Mutating a minibinder against nematode ubiquitin-related modifier 1

The starting design is a helical minibinder of 84 residues, modelled against the ubiquitin-related modifier 1 homolog from Nematoda.

Target sequence: MKLALEFAGGSQTLVNNQTRHEIELADDKQWLMSDLLGWILENLLVDCSTPDLLIKDGTVRPGILVLVNDCDWELTGGLDSEISAGDTITFLSTLHGG

Starting binder sequence: NNFEDLSPEEQELALIASIMIRGFKALIARRVLETGKDPYKVAEELKNSPEFLGAFSEEEIEYAIEKAGPEFEKEVEEYIKELQ

The two are predicted to dock like this:
């Protein structure tokens, strides 16, 4: 199944300064956000020396806004959000308060 | 007018502007749910927030304002009405 991944707010620096990535996942299971984060670690961040700036301990780093299409992932199930063909998943790094 | 007619540089700016608008709307909704504040006040606080705007360059912000300013305000107002 085909997806679009978007990285902005600085997170794109971890993935070759490329904002939009069109990817294809194996269409043999129901993908959850937790599965997609694992895929990103293994396929987009494999040569990254600082993957924890995006993904740490099985989730996104605090201060990363995750959208499933136009919707905050917290409203679609967080790590249990279901990923469908044609979705756009956005990782927007914001400045953490403080 | 078509995205495909834009230069590669303008295509990147248009993509960032789209992400900015979508992110802004999502943050309004999140703060309204967390605080119960008036959505219009939340939107104004976020517009001036270094937390959100600091994620983007001056060029990216200027492009979004120029290309999406009036439509952005209309979209945000309509979205806020849906939250109420």
């Amino acid at each position: 199944m085909k997806l679009a991944l978007e990285f902005a707010g600085g997170s794109q620096t971890l993935v070759n300064n490329q904002t939009r990535h069109e990817i294809e996942l194996a269409d043999d299971k129901q993908w959850l956000m937790s599965d997609l984060l694992g895929w990103i670690l293994e396929n987009l961040l494999v040569d990254c020396s600082t993957p924890d700036l995006l993904i740490k301990d099985g989730t996104v780093r605090p201060g990363i806004l995750v959208l499933v299409n136009d919707c905050d992932w917290e409203l679609t199930g967080g790590l249990d959000s279901e990923i469908s063909a044609g979705d756009t998943i956005t990782f927007l790094s914001t400045l953490h308060g403080g | 007018n078509n995205f495909e007619d834009l230069s590669p540089e303008e295509q990147e700016l248009a993509l960032i502007a789209s992400i900015m608008i979508r992110g802004f709307k999502a943050l309004i909704a999140r703060r309204v749910l967390e605080t119960g504040k008036d959505p219009y006040k939340v939107a104004e606080e976020l517009k001036n927030s270094p937390e959100f705007l600091g994620a983007f360059s001056e060029e990216e912000i200027e492009y979004a304002i120029e290309k999406a300013g009036p439509e952005f305000e209309k979209e945000v107002e309509e979205y806020i009405k849906e939250l109420q």

The binder's first helix lies across the target's strands. Its Leu15, Ile19 and Leu27 pack there, while its Arg22 and Arg30 form salt bridges with acidic target residues. From a later loop, binder Phe56 rests on target Leu92.

All structures and binding changes here are computed, not measured in a laboratory. Each candidate mutates the incumbent, the best binder so far.

(1) Problem: Would the binder bind better or worse after p.Gly23Ala? Solution: Better, by prediction. Like glycine, this first-helix alanine only grazes target Leu65, Leu67 and Leu92. Elsewhere, binder Ala55 replaces Ile19 against target Leu92, and bonds to target Asp70 and Leu95 lapse. The contacts offer no clear explanation, but alanine may steady the helix. This becomes the incumbent.

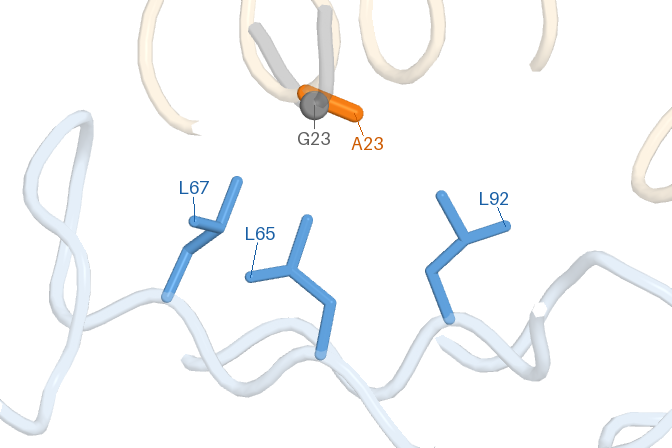
The p.Gly23Ala site, old residue in gray and new in orange, with target Leu65, Leu67 and Leu92 in blue. Each close-up shows one of several predicted models, with close polar atoms joined by dashes; some don't hold up in repeat predictions, and the text doesn't count them.

(2) Problem: Would p.Ile19Asn + p.Arg22Lys disrupt binding? Solution: Yes, predicted binding suffers badly. Binder Ile19 had packed against target Glu6, Ala8 and Thr90, and binder Arg22 had engaged target Glu6, Asp70 and Thr90. The candidate cannot be placed reliably. Polar asparagine may suit that packing site poorly, though neither mutation is isolated here.

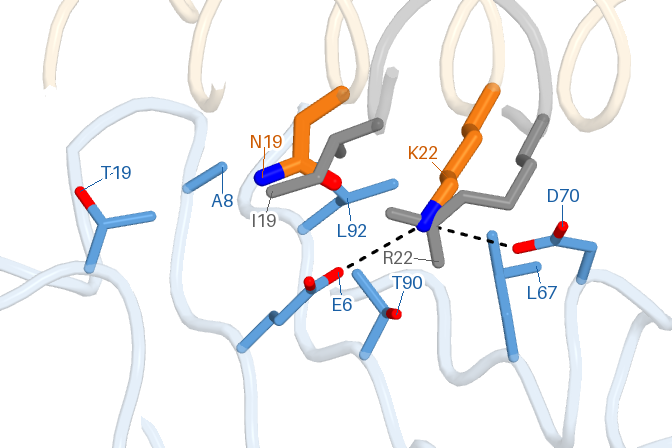
Mutations p.Ile19Asn + p.Arg22Lys, with target Glu6, Ala8, Asp70 and Thr90.

(3) Problem: Does p.Leu15Ile + p.Ala55Phe affect binding? Solution: It seems to: predicted binding improves. In the binder's third helix, Ala55 reached only target Leu92; phenylalanine also covers target Leu65, Ser93 and Thr94. Binder residue 15 keeps target Arg20 but loses Thr19. The ring's broader packing plausibly helps, although the mutations share the credit. Both carry forward.

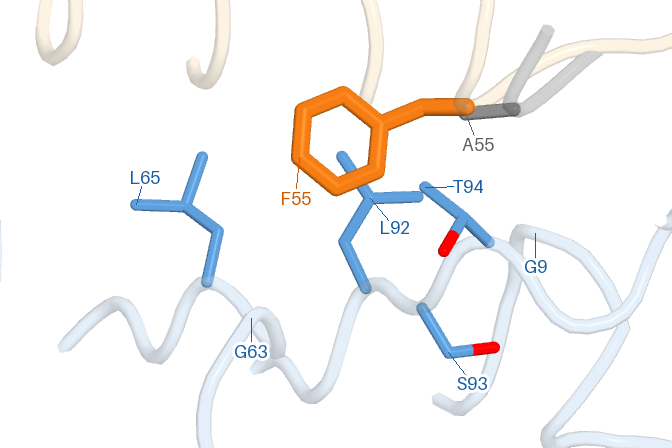
Mutation p.Ala55Phe, with target Leu65, Leu92, Ser93 and Thr94.

(4) Problem: What would you anticipate from p.Leu33Ile + p.Phe55Asp? Solution: A predicted decline. Binder residue 33 still meets target Leu75. Binder Asp55 hydrogen-bonds to the backbone of target Thr94 but gives up target Leu65 and Ser93. A small, charged group probably cannot replace the ring's nonpolar surface.

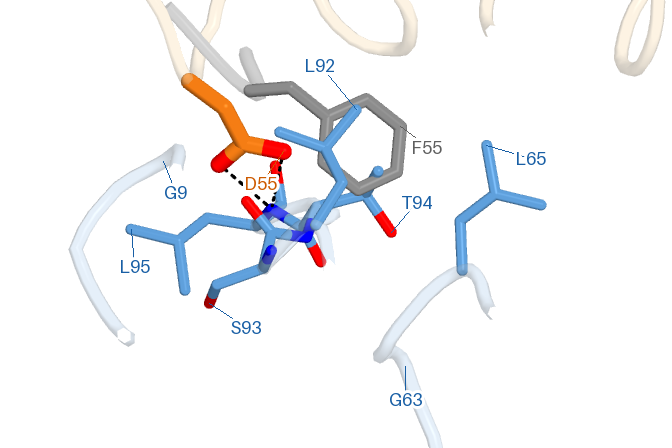
Mutation p.Phe55Asp, with target Leu65, Leu92 and Thr94.

(5) Problem: What is the likely effect of p.Ser57Thr? Solution: No real change is predicted. Either small hydroxyl side chain in this binder loop merely brushes target His96, so the extra methyl presumably adds little. The incumbent stays.

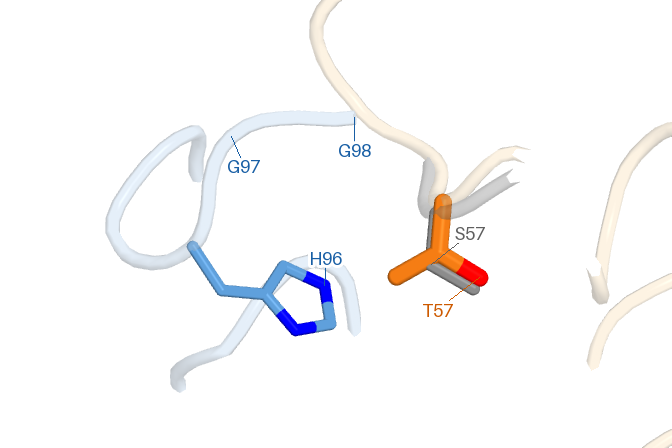
Mutation p.Ser57Thr, with target His96, Gly97 and Gly98.

(6) Problem: Would binding be better or worse after p.Arg22Lys? Solution: Neither; it is predicted to be similar. Lysine, also long and positive, preserves the salt bridge to target Glu6, the packing against Asp70 and the hydrogen bond to Thr90. The incumbent keeps arginine.

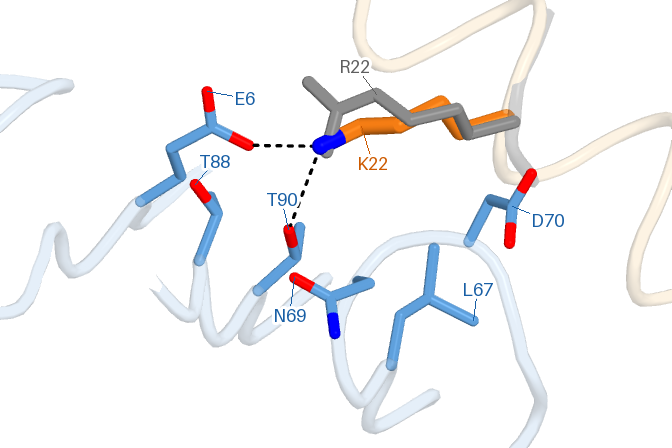
Mutation p.Arg22Lys, with target Glu6, Asp70 and Thr90.

(7) Problem: Would p.Ile15Asp + p.Arg22His + p.Phe56Gln disrupt binding? Solution: Yes, severely, in the prediction. No dependable bound arrangement emerges. Nonpolar side chains that lay against target Arg20 and Leu92 turn polar, and a shorter, mostly neutral histidine replaces the partner of target Glu6. Any of these could contribute.

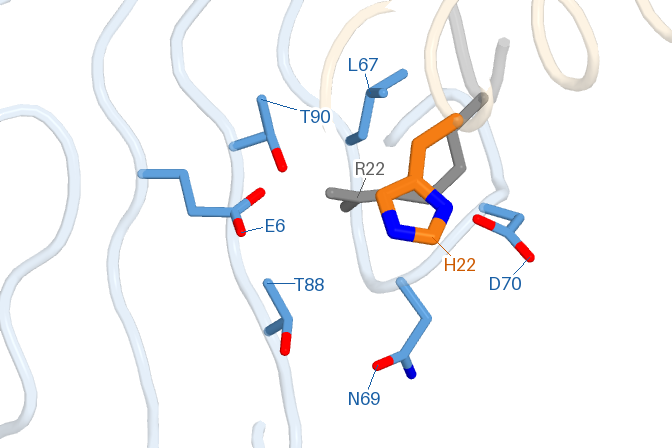
Mutation p.Arg22His, with target Glu6, Asp70 and Thr90.

(8) Problem: Does p.Leu33Lys + p.Phe55Gly + p.Lys74Glu affect binding? Solution: Apparently so: modelled binding weakens. Binder residue 33 leaves target Leu75, and binder Gly55 only skims the surface, without the ring's hold on target Leu65 and Leu92. Binder residue 74 has no lasting contact either way, so lost packing is the likelier cause.

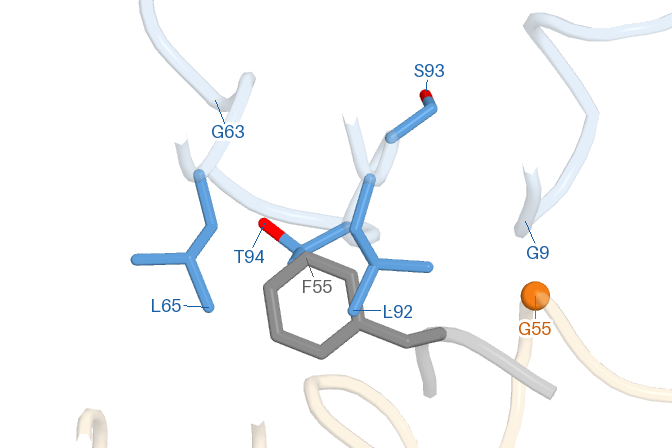
Mutation p.Phe55Gly, with target Gly9, Leu65, Leu92 and Ser93.

(9) Problem: If you tried p.Phe56His, what would you anticipate? Solution: A steep predicted decline. Histidine still lies against target Leu92, so the contacts alone do not explain it. This binder loop position may need phenylalanine's larger, more hydrophobic ring against the leucine.

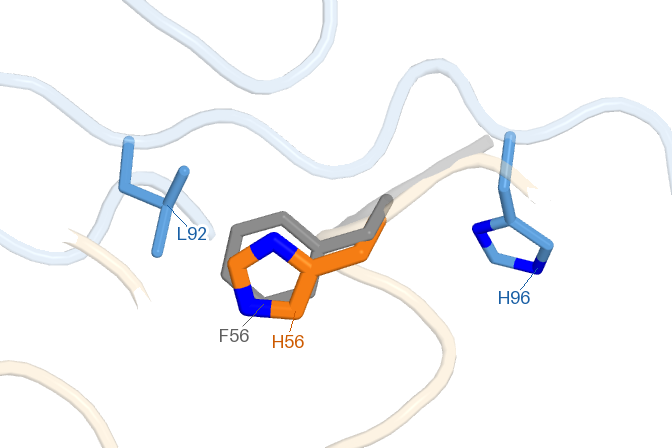
Mutation p.Phe56His, with target Leu92 and His96.

(10) Problem: What is the likely effect of p.Asp5Asn + p.Pro8Glu + p.Phe55Gly? Solution: A loss in binding is expected. Binder residues 5 and 8 have no steady target partner before or after. Binder Gly55 gains a backbone hydrogen bond with target Gly9, which apparently does not repay the ring's lost packing.

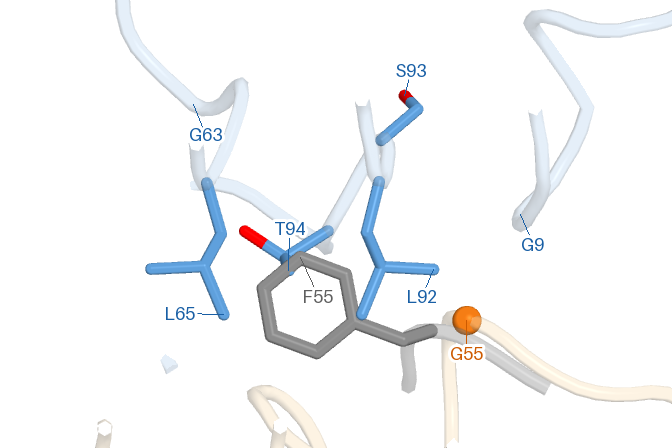
Mutation p.Phe55Gly, with target Gly9, Leu65, Leu92 and Thr94.

(11) Problem: Would binding be better or worse after p.Ile15Trp + p.Ile19Arg + p.Arg22Glu? Solution: Far worse, by prediction. Binder Trp15 trades target Arg20 for Glu6, Ala8 and Thr19. Binder Arg19 exchanges strand packing for salt bridges to target Glu6 and Asp70, while binder Glu22 brings negative charge beside that same aspartate. Repulsion and lost packing may outweigh the new bridges.

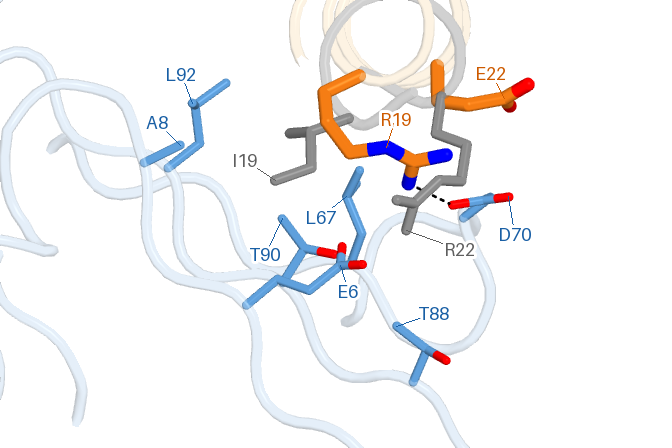
Mutations p.Ile19Arg + p.Arg22Glu, with target Glu6, Asp70 and Thr90.

(12) Problem: Would p.Ala23Thr + p.Phe55Leu + p.Phe56Leu disrupt binding? Solution: Yes, computed binding falls sharply. Binder Thr23 remains in glancing contact and Leu56 still meets target Leu92, but binder Leu55 retains only target Leu65. Leucines may cover too little surface, and branched threonine may strain the helix.

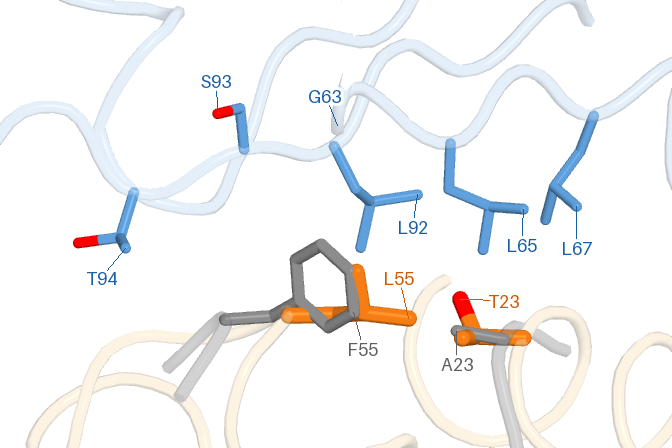
Mutations p.Ala23Thr + p.Phe55Leu, with target Leu65, Leu67 and Leu92.

(13) Problem: Does p.Glu12Pro + p.Arg22Glu + p.Lys25Arg affect binding? Solution: It seems to: predicted binding weakens greatly. The candidate's placement is too uncertain to read. Binder Glu12 had hydrogen-bonded to target Thr19, and binder Lys25 had grazed target Asp70. Proline may distort the first helix, while target Glu6 and Asp70 probably repel the new glutamate.

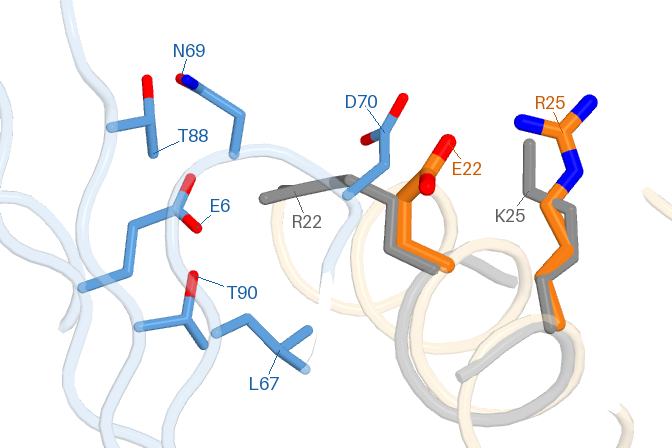
Mutations p.Arg22Glu + p.Lys25Arg, overlaid on the incumbent's pose, with target Glu6 and Asp70.

(14) Problem: What would you anticipate from p.Ala26Glu + p.Glu60Asp? Solution: A large predicted decline. Where alanine made only light contact, binder Glu26 presses against target Leu67 and Asp72, hydrogen-bonding to the aspartate's backbone but approaching its charge. Binder Leu27 and Leu33 lose their packing, and binder residue 60 stops brushing target His96. Crowding and repulsion plausibly displace the first helix.

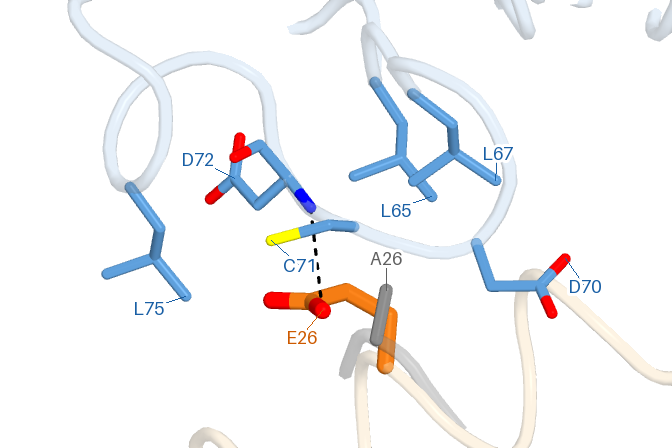
Mutation p.Ala26Glu, with target Leu67, Asp70 and Asp72.

(15) Problem: What is the likely effect of p.Leu27Phe + p.Arg30Val + p.Phe55Val? Solution: A heavy loss is predicted. Binder residue 27 still meets target Leu65. Binder Val30 touches target Asp72 without the former salt bridge, and binder Val55 drops target Leu65 and Ser93. Lost charge pairing and reduced packing could both matter.

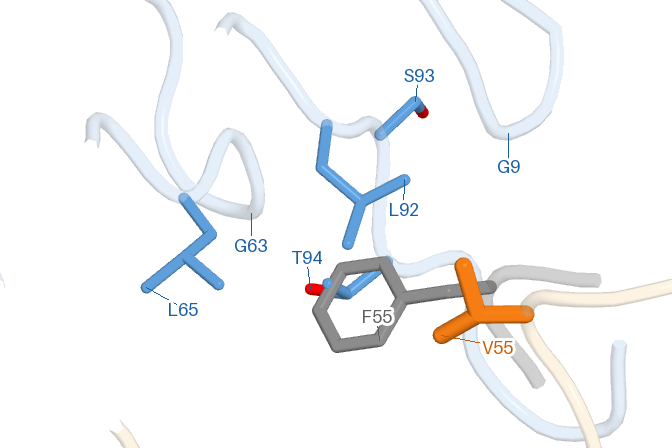
Mutation p.Phe55Val, with target Leu65, Leu92, Ser93 and Thr94.

(16) Problem: Would binding be better or worse after p.Arg22Lys + p.Pro50Glu + p.Tyr79Lys? Solution: Better, as modelled. Binder Lys22 keeps arginine's contacts with target Glu6, Asp70 and Thr90, and made little difference alone. That suggests a role for binder Glu50 or Lys79, in the third and fourth helices. Neither position steadily touches the target, so contacts leave the gain unexplained. All three mutations carry forward.

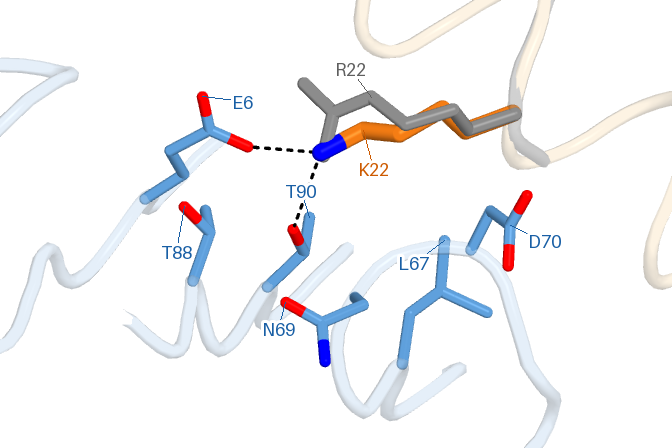
Mutation p.Arg22Lys, with target Glu6, Asp70 and Thr90.

(17) Problem: Would p.Lys22Arg + p.Phe55Gly + p.Ala68Gly disrupt binding? Solution: Yes, predicted binding weakens. Binder residue 22 keeps its partners and residue 68 stays off the interface. Binder Gly55 forfeits the ring's packing, and the incumbent's salt bridge from Lys25 to target Asp70 disappears. Both losses may count, and glycines may also loosen the helices.

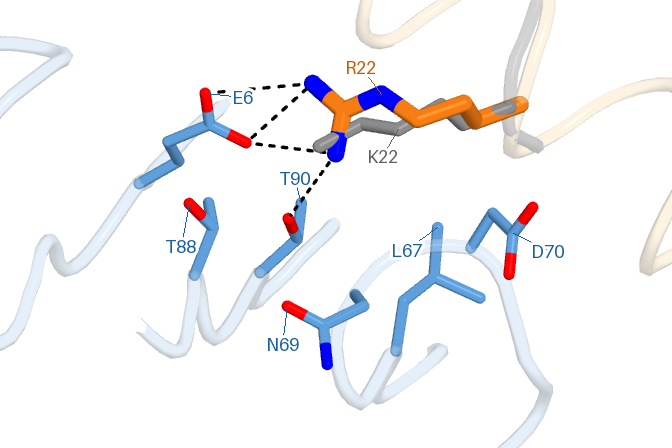
Mutation p.Lys22Arg, with target Glu6, Asp70 and Thr90.

(18) Problem: Does p.Glu12Gln + p.Ala23Lys + p.Lys25Gly affect binding? Solution: Apparently so: computed binding weakens greatly. Binder Gln12 keeps the hydrogen bond to target Thr19, but binder Gly25 cannot bridge to target Asp70. Binder Lys23 presses on target Leu65 and Leu92, while binder Lys22 and Leu27 lose contacts. A long, charged side chain probably fits this hydrophobic patch poorly.

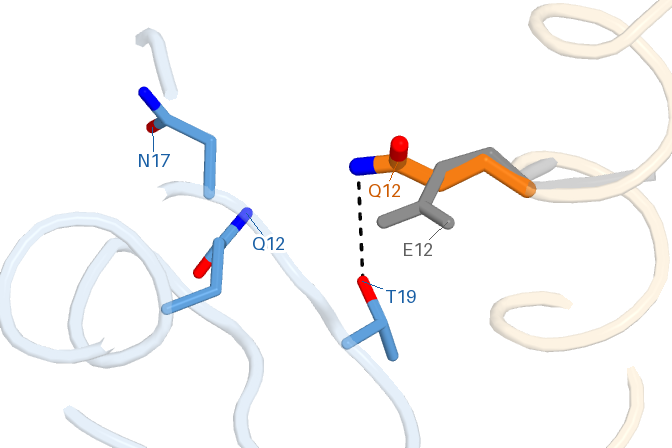
Mutation p.Glu12Gln, with target Gln12, Asn17 and Thr19.

The best design is candidate 16, predicted to bind far better than the start. It carries p.Leu15Ile + p.Arg22Lys + p.Gly23Ala + p.Pro50Glu + p.Ala55Phe + p.Tyr79Lys.

Final binder sequence: NNFEDLSPEEQELAIIASIMIKAFKALIARRVLETGKDPYKVAEELKNSEEFLGFFSEEEIEYAIEKAGPEFEKEVEEKIKELQ

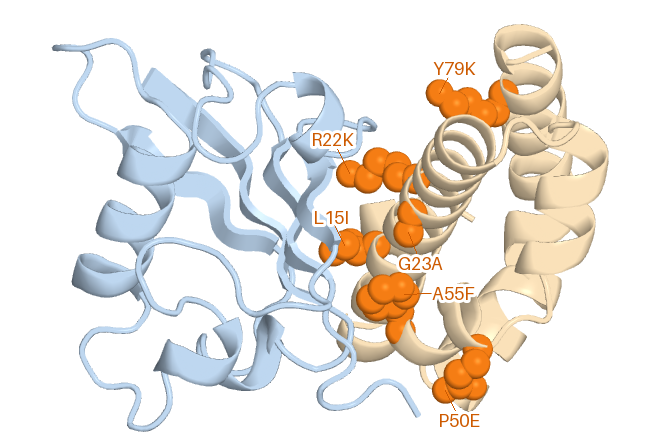
The final complex, with the target pale blue, the binder pale orange and side chains that differ from the start as orange spheres.

Against this target, the predictions favor hydrophobic packing bordered by positive charge. Binder Phe55 and Phe56 cover the area around target Leu92, with binder Ile19 and Leu27 also lying on the strands. Every candidate replacing either phenylalanine fares worse, although only position 56 is tested alone. Lysine or arginine suits binder position 22, opposite target Glu6, while binder Lys25 and Arg30 pair with target Asp70 and Asp72. Polar binder Glu12 adds a hydrogen bond to target Thr19.

The predictions also favor small alanines at binder positions 23 and 26, where the helix passes close to the target. Judging mostly from combined mutations, they argue against acids at binder positions 22 and 26, polar or charged side chains at 19, bulk at 23, and smaller or more polar replacements for either ring.